Researcher: The target is DNA polymerase III subunit chi: MNAIFWILSDQQQAPAHAKAANVTAHIHYACVLAADLYRQNKKLLIGVENQDQAHIVDDWLWQFEADRFIPHNLPGEGPHYGSPVEINWEPSQQRRGCFVNMCQTLPDYVGKLKGVNEWHDFVPNDDVGKAAARERYKLLKQAGFNLTTNQIPDSIV

The starting minibinder is: MRKFKSEEELYKYVYEKAKSQGVSDKLFAQFLEAFEELLELYGPEEGIDFQEMILDFFEFFLRRVNRQRKR

A model of the two together, with the target as the first chain:
Amino acid sequence: MNAIFWILSDQQQAPAHAKAANVTAHIHYACVLAADLYRQNKKLLIGVENQDQAHIVDDWLWQFEADRFIPHNLPGEGPHYGSPVEINWEPSQQRRGCFVNMCQTLPDYVGKLKGVNEWHDFVPNDDVGKAAARERYKLLKQAGFNLTTNQIPDSIV
Amino acid sequence: MRKFKSEEELYKYVYEKAKSQGVSDKLFAQFLEAFEELLELYGPEEGIDFQEMILDFFEFFLRRVNRQRKR
Repeated sequence: MNAIFWILSDQQQAPAHAKAANVTAHIHYACVLAADLYRQNKKLLIGVENQDQAHIVDDWLWQFEADRFIPHNLPGEGPHYGSPVEINWEPSQQRRGCFVNMCQTLPDYVGKLKGVNEWHDFVPNDDVGKAAARERYKLLKQAGFNLTTNQIPDSIV
Repeated sequence: MRKFKSEEELYKYVYEKAKSQGVSDKLFAQFLEAFEELLELYGPEEGIDFQEMILDFFEFFLRRVNRQRKR
């Protein structure tokens, strides 16, 4: 299993339209990454801590690119066959090869994820988020994940 | 469920319904692109009716469009 930690540098900020909507750079880039994985024809789960966080991500994913429809659903809201992007605080009922982690601590359901072979994670640029990311990195390394880090490009944020 | 004689007739129906709901041509093109990507992900699966699949996905799309218009 491969894990990628996407790093926000201290200078990177949300773009103007995300700031205007009170959306953090972390949430915005998670939506950018989800859209990119979707364009690669990958099925993904965006893992969140709770329903309130799910609604924030869901609303931003709809609107962050003008006139761009990225099919995504919360639990119980999708088309019959599901959509390529699911946002959930519980394990998906479908096999999804990509996991995009938005949780501060590793979610309790991580052992119940079906068919994950790509783990995407983030290093936010605040001190609390950085510390939490270091703990997740350590735990995934101990679990035998192949870890890499990538800098989030300035052109995206 | 409405039956259509051809894919062209089905797509015309879906397009005209989207237009009646105020969906822009640009946004409708994004719906079609998304549906074709959905077909690639699921492929030809046994028991999947193409007409039912596109109409189910279109209904989902319209629910999302209407949700985003509410204040």

Modeller: All structures and outcomes here are computed predictions, untested by experiment.

Researcher: What does isoleucine in place of the binder's Leu41 do?

Modeller: Leu41, in helix 2, rests against the target's Asn41, Lys43 and Pro84. The mutant is predicted to bind more tightly and becomes the baseline. Isoleucine keeps those partners and adds target Tyr38, so its branching probably fits better. Binder Tyr42 also reaches target Pro84, and binder Glu52 hydrogen-bonds to target Tyr81.

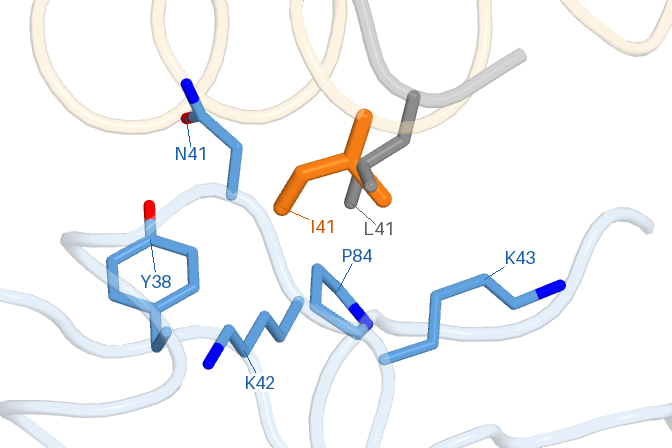
Isoleucine (orange) in place of Leu41 (gray), with target Tyr38, Asn41, Lys43 and Pro84 (blue). The close-ups each come from a single predicted structure, whose polar contacts are dashed; some don't hold up in repeat predictions, and the text doesn't count them.

Researcher: And glutamine in place of Glu45, with histidine in place of Arg67?

Modeller: Loop residue Glu45 grazes target Lys43, while Arg67, in helix 3, forms salt bridges with target Asp58 and Glu77. The predicted effect is negative. Neither replacement holds a steady contact. Losing the salt bridges is a plausible cause, though the mutations are not separated.

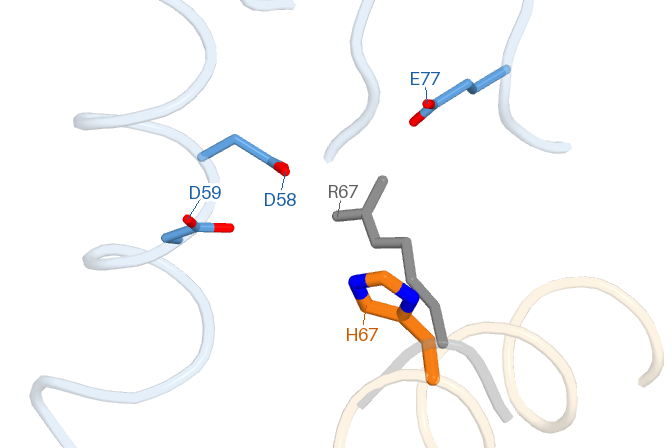
Histidine in place of Arg67, with target Asp58, Asp59 and Glu77.

Researcher: What about histidine in place of Leu38 and tyrosine in place of Glu45?

Modeller: Leu38, in helix 2, touches target Pro84, and Glu45 skims target Lys43. Binding is predicted to be weaker. The mutant cannot be placed reliably on the target, so its contacts offer no explanation.

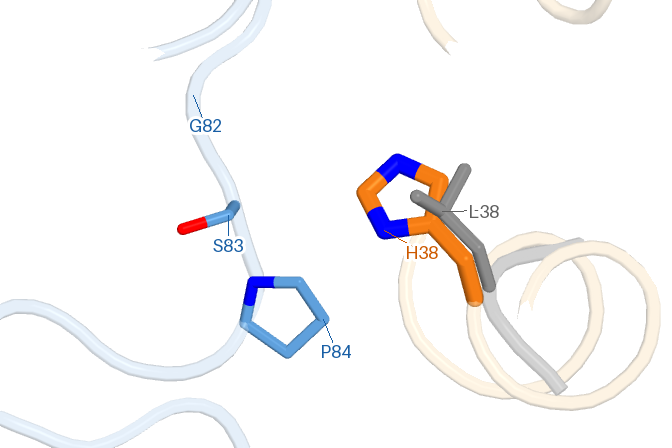
Histidine in place of Leu38, overlaid on the baseline's pose, with target Gly82, Ser83 and Pro84.

Researcher: Arginine in place of Gln30, plus serine in place of Tyr42?

Modeller: Both sit in helix 2. Gln30 touches target Asp67 and Arg68, hydrogen-bonding to the former's backbone. Tyr42 lies against target Lys43, Ser83 and Pro84 and bonds to the backbone of Gly82 and Ser83. This pair is predicted to bind more weakly. Arginine retains only the Asp67 contacts, and serine scarcely reaches Lys43. Removing the aromatic ring may be costly, but either mutation could contribute.

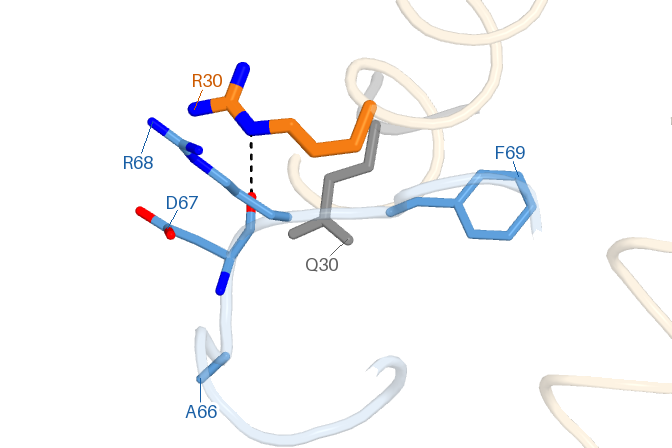
Arginine in place of Gln30, with target Asp67, Arg68 and Phe69.

Researcher: How does isoleucine in place of Gln30 fare?

Modeller: Gln30 again starts against target Asp67 and Arg68. The predicted effect is positive, and the mutation is kept. Isoleucine gives up the hydrogen bond but touches both residues and target Phe69, suggesting that nonpolar contact is worth more here. Binder Arg64 also gains a hydrogen bond to target Asp58's backbone.

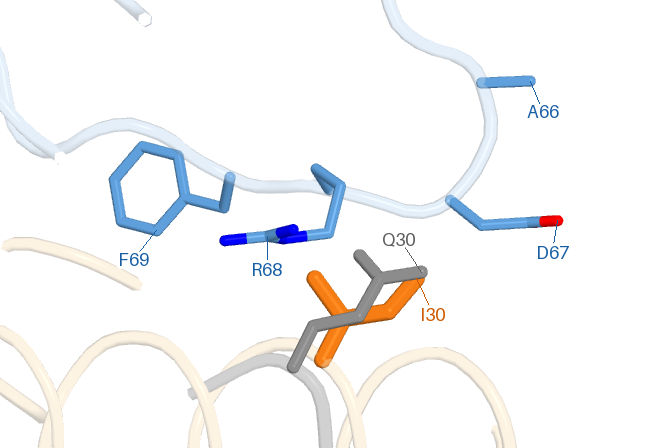
Isoleucine in place of Gln30, with target Asp67, Arg68 and Phe69.

Researcher: And leucine in place of Asp56?

Modeller: Asp56, in helix 3, meets target Pro79 and His80 and hydrogen-bonds to the latter's backbone. Weaker binding is predicted. Leucine touches only Pro79, and binder Glu52 loses target Tyr81. This target loop probably needs a polar partner for its backbone.

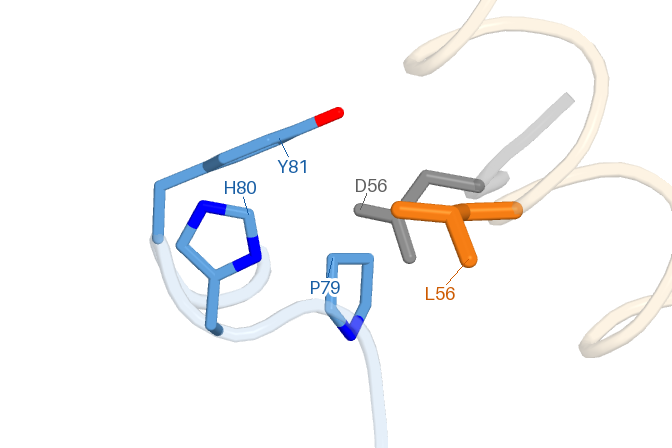
Leucine in place of Asp56, with target Pro79, His80 and Tyr81.

Researcher: What of lysine in place of Arg67, with histidine in place of Gln68?

Modeller: Arg67 pairs with target Asp58 and Glu77, and Gln68, just beyond helix 3, touches target Trp62. The mutant is predicted to bind more tightly, so both mutations carry forward. Lysine preserves the salt bridges, and histidine stays against Trp62, where a ring may fit better. This comparison alone cannot divide the credit.

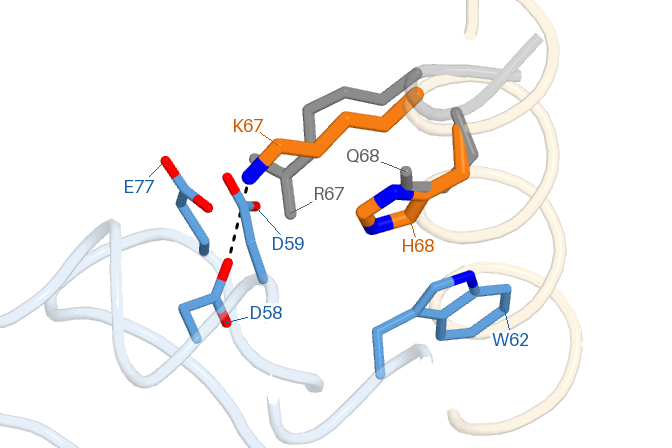
Lysine in place of Arg67 and histidine in place of Gln68, with target Asp58, Trp62 and Glu77.

Researcher: What happens with isoleucine in place of Glu37?

Modeller: Glu37, in helix 2, touches and hydrogen-bonds to target Tyr38 and forms a salt bridge with target Arg68. The predicted effect is negative. Isoleucine still touches Tyr38 but can make neither polar interaction, which likely explains the result.

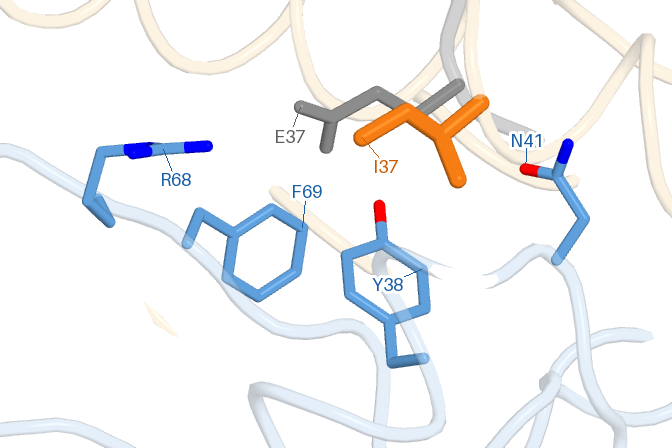
Isoleucine in place of Glu37, with target Tyr38 and Arg68.

Researcher: Serine in place of Ala34?

Modeller: Ala34, in helix 2, sits against target Phe69. Predicted binding is about the same, so alanine stays. Serine keeps the contact and hydrogen-bonds to Phe69's backbone, perhaps only repaying the cost of taking its hydroxyl out of water.

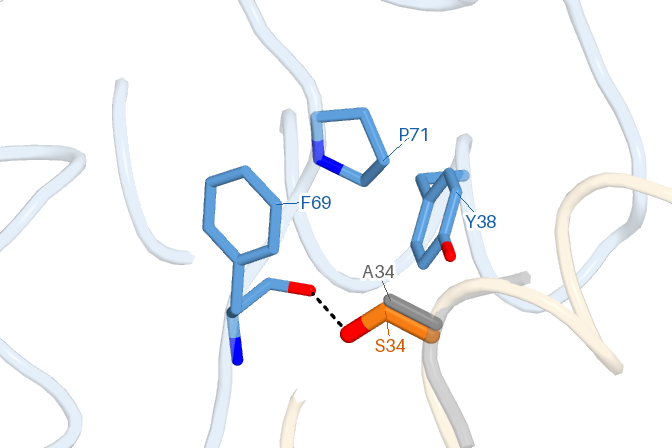
Serine in place of Ala34, with target Tyr38, Phe69 and Pro71.

Researcher: What does glutamine in place of His68 show?

Modeller: His68 leans on target Trp62. With Lys67 retained, this reversal is predicted to bind more weakly, so histidine itself appears to matter. Glutamine also touches Trp62, but binder Arg64 no longer nestles against target His72. The histidine ring may seat this region better.

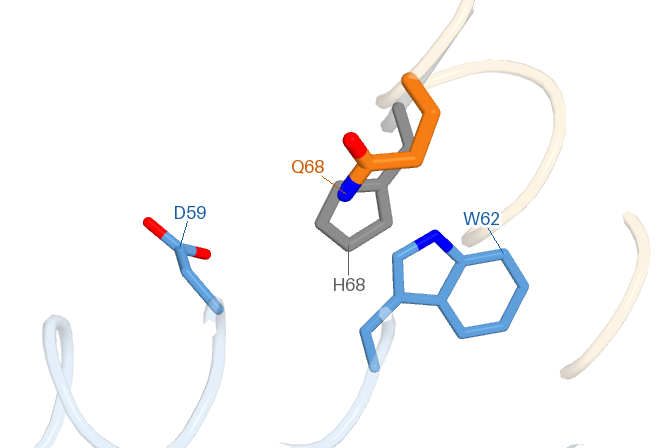
Glutamine in place of His68, with target Asp59 and Trp62.

Researcher: And leucine in place of Glu37?

Modeller: Glu37 has its hydrogen bond to target Tyr38 and salt bridge to target Arg68. The prediction is weaker binding. Leucine merely touches Tyr38, and although binder Glu33 picks up Arg68, that apparently cannot replace the polar interactions at position 37.

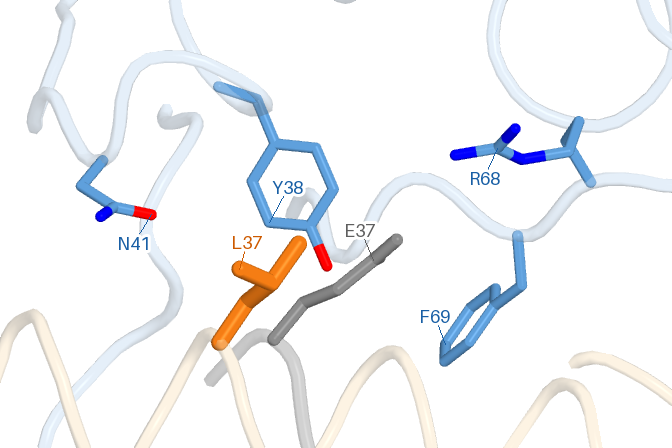
Leucine in place of Glu37, with target Tyr38 and Arg68.

Researcher: How about methionine in place of Arg64?

Modeller: Arg64, in helix 3, forms a salt bridge with target Asp58, touches target Trp62 and His72, and hydrogen-bonds to His72. The predicted effect is positive, giving a new baseline. Methionine loses the polar bonds but contacts target Trp62, Phe69 and His72, an aromatic cluster that probably suits a flexible, nonpolar chain. Binder His68 also gains contact with target Asp58 and a hydrogen bond to Asp59.

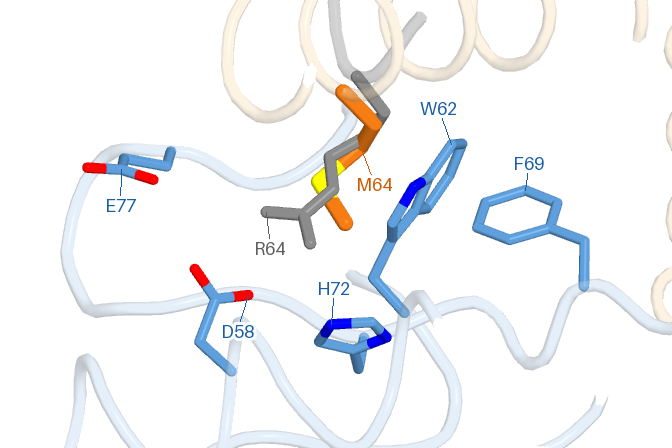
Methionine in place of Arg64, with target Asp58, Trp62, Phe69 and His72.

Researcher: Arginine in place of Lys26?

Modeller: Lys26, in helix 2, makes a salt bridge with target Asp67. The predicted effect is neutral, and lysine remains. Arginine keeps the bridge and adds a hydrogen bond to target Ala66's backbone, so either positive side chain seems sufficient.

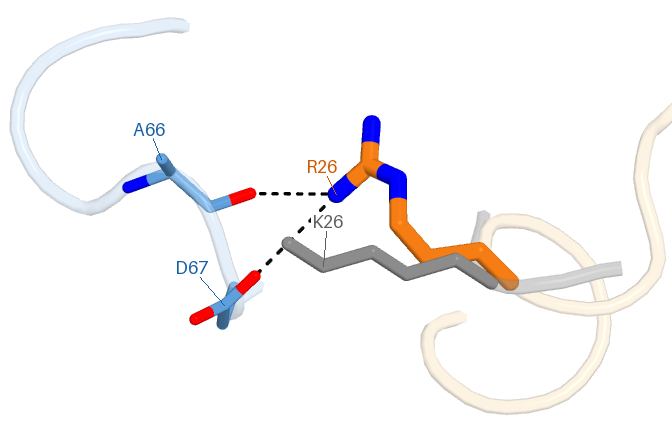
Arginine in place of Lys26, with target Ala66 and Asp67.

Researcher: What about isoleucine in place of Val23, aspartate in place of Glu52 and leucine in place of Met53?

Modeller: Glu52, in helix 3, touches and hydrogen-bonds to target Tyr81. Neighbouring Met53 and loop residue Val23 have no lasting target contact. Tighter binding is predicted, and all three join the baseline. Asp52 loses the hydrogen bond, but it, Leu53 and binder Asp56 all lie against Tyr81, while Ile23 stays off the target. Enclosing that ring may explain the gain, though no mutation is isolated.

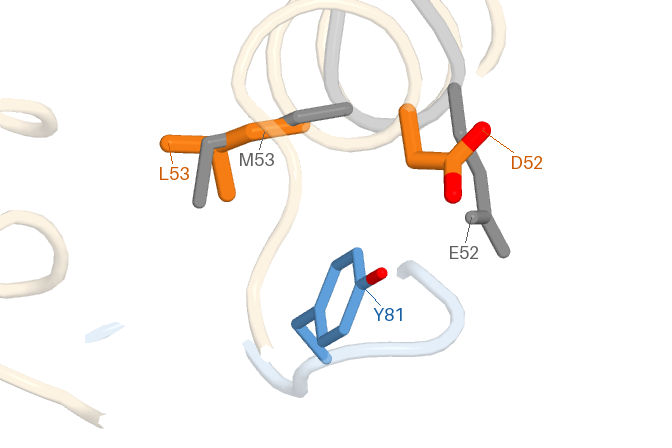
Aspartate in place of Glu52 and leucine in place of Met53, with target Tyr81.

Researcher: And histidine in place of Met64?

Modeller: Met64 lies among target Trp62, Phe69 and His72. The mutant is predicted to bind more weakly. Histidine keeps these partners and bonds to His72's backbone, but binder Leu38 loses target Pro71, and binder Phe57 trades target Pro79 and Ser83 for Phe69. A rigid, polar ring may fit less comfortably than methionine.

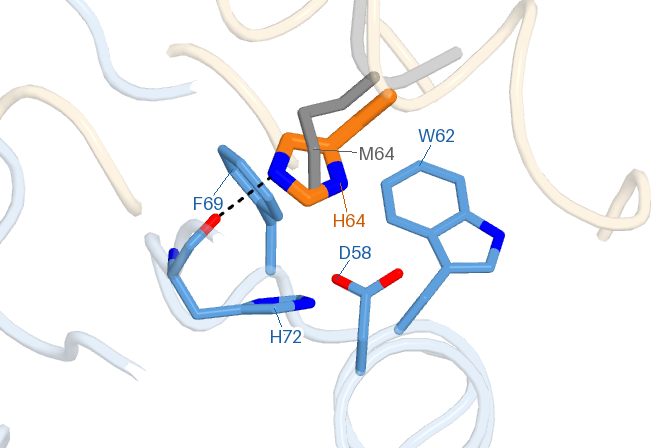
Histidine in place of Met64, with target Trp62, Phe69 and His72.

Researcher: What does serine in place of Ala34 do on this baseline?

Modeller: Ala34 touches target Phe69, and its backbone now hydrogen-bonds to target Tyr38. Predicted binding is essentially unchanged, so alanine is retained. Serine keeps both interactions and again bonds to Phe69's backbone, apparently for no net benefit.

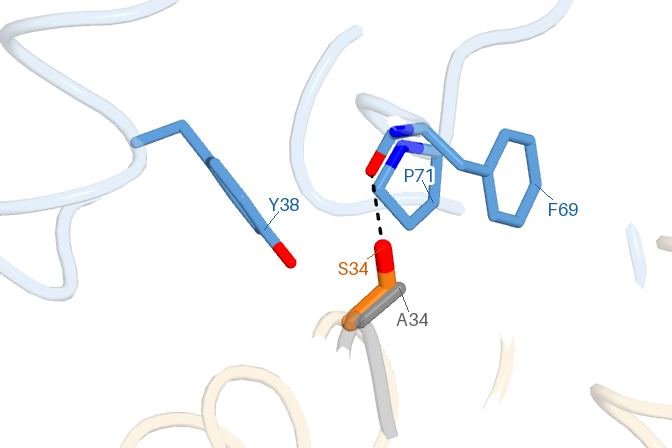
Serine in place of Ala34, with target Tyr38, Phe69 and Pro71.

Researcher: And isoleucine in place of Leu53?

Modeller: Leu53 rests against target Tyr81. The predicted effect is negative. Isoleucine makes no steady target contact, and binder Phe57 loses target Ser83. Branching nearer the backbone probably keeps it from reaching the tyrosine, and may suit the helix less well.

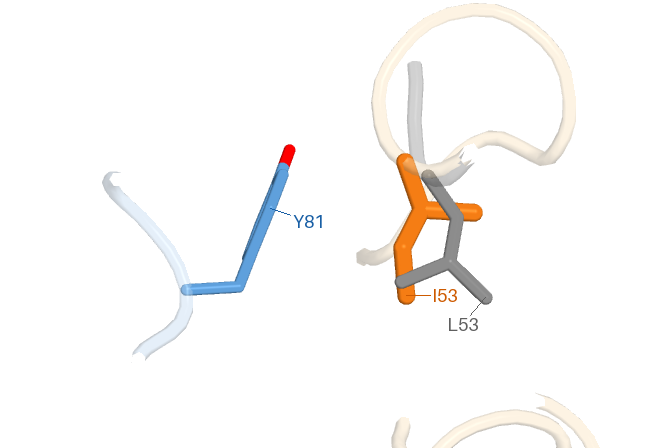
Isoleucine in place of Leu53, with target Tyr81.

Researcher: Which design is best overall?

Modeller: The one carrying Ile23, Ile30, Ile41, Asp52, Leu53, Met64, Lys67 and His68, predicted to bind far more tightly than the start: MRKFKSEEELYKYVYEKAKSQGISDKLFAIFLEAFEELLEIYGPEEGIDFQDLILDFFEFFLRMVNKHRKR

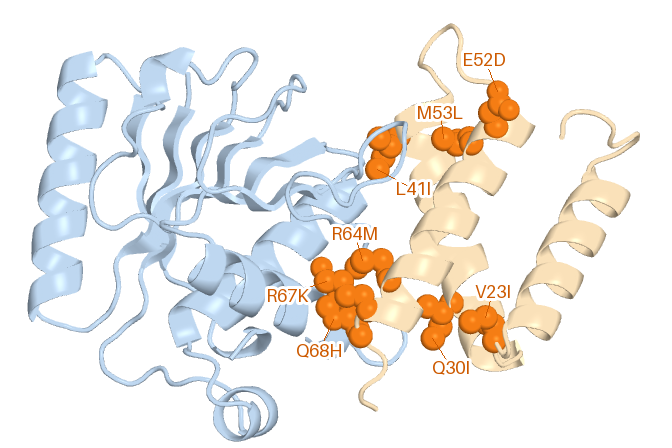
The final complex, with the target pale blue, the binder pale orange and the changed side chains as orange spheres.

Researcher: What does this target want from a binder?

Modeller: The predictions favor well-shaped nonpolar side chains against its aromatic residues: binder Ile30 at target Phe69, Ile41 at Tyr38, Leu53 at Tyr81, and Met64 among Trp62, Phe69 and His72. The binder's His68 adds a ring beside target Trp62. Its Leu38, Tyr42, Phe57, Phe60 and Phe61 cover the target's loops, though none is varied alone.

They also favor polar anchors: binder Glu37 for target Tyr38 and Arg68, binder Asp56 for the backbone of target His80, and probably a positive charge at binder position 67 for target Asp58 and Glu77. They argue against nonpolar replacements at binder positions 37 and 56, isoleucine at 53, histidine at 64 and glutamine at 68. Extra hydrogen bonds from binder positions 26 and 34 bring no predicted gain.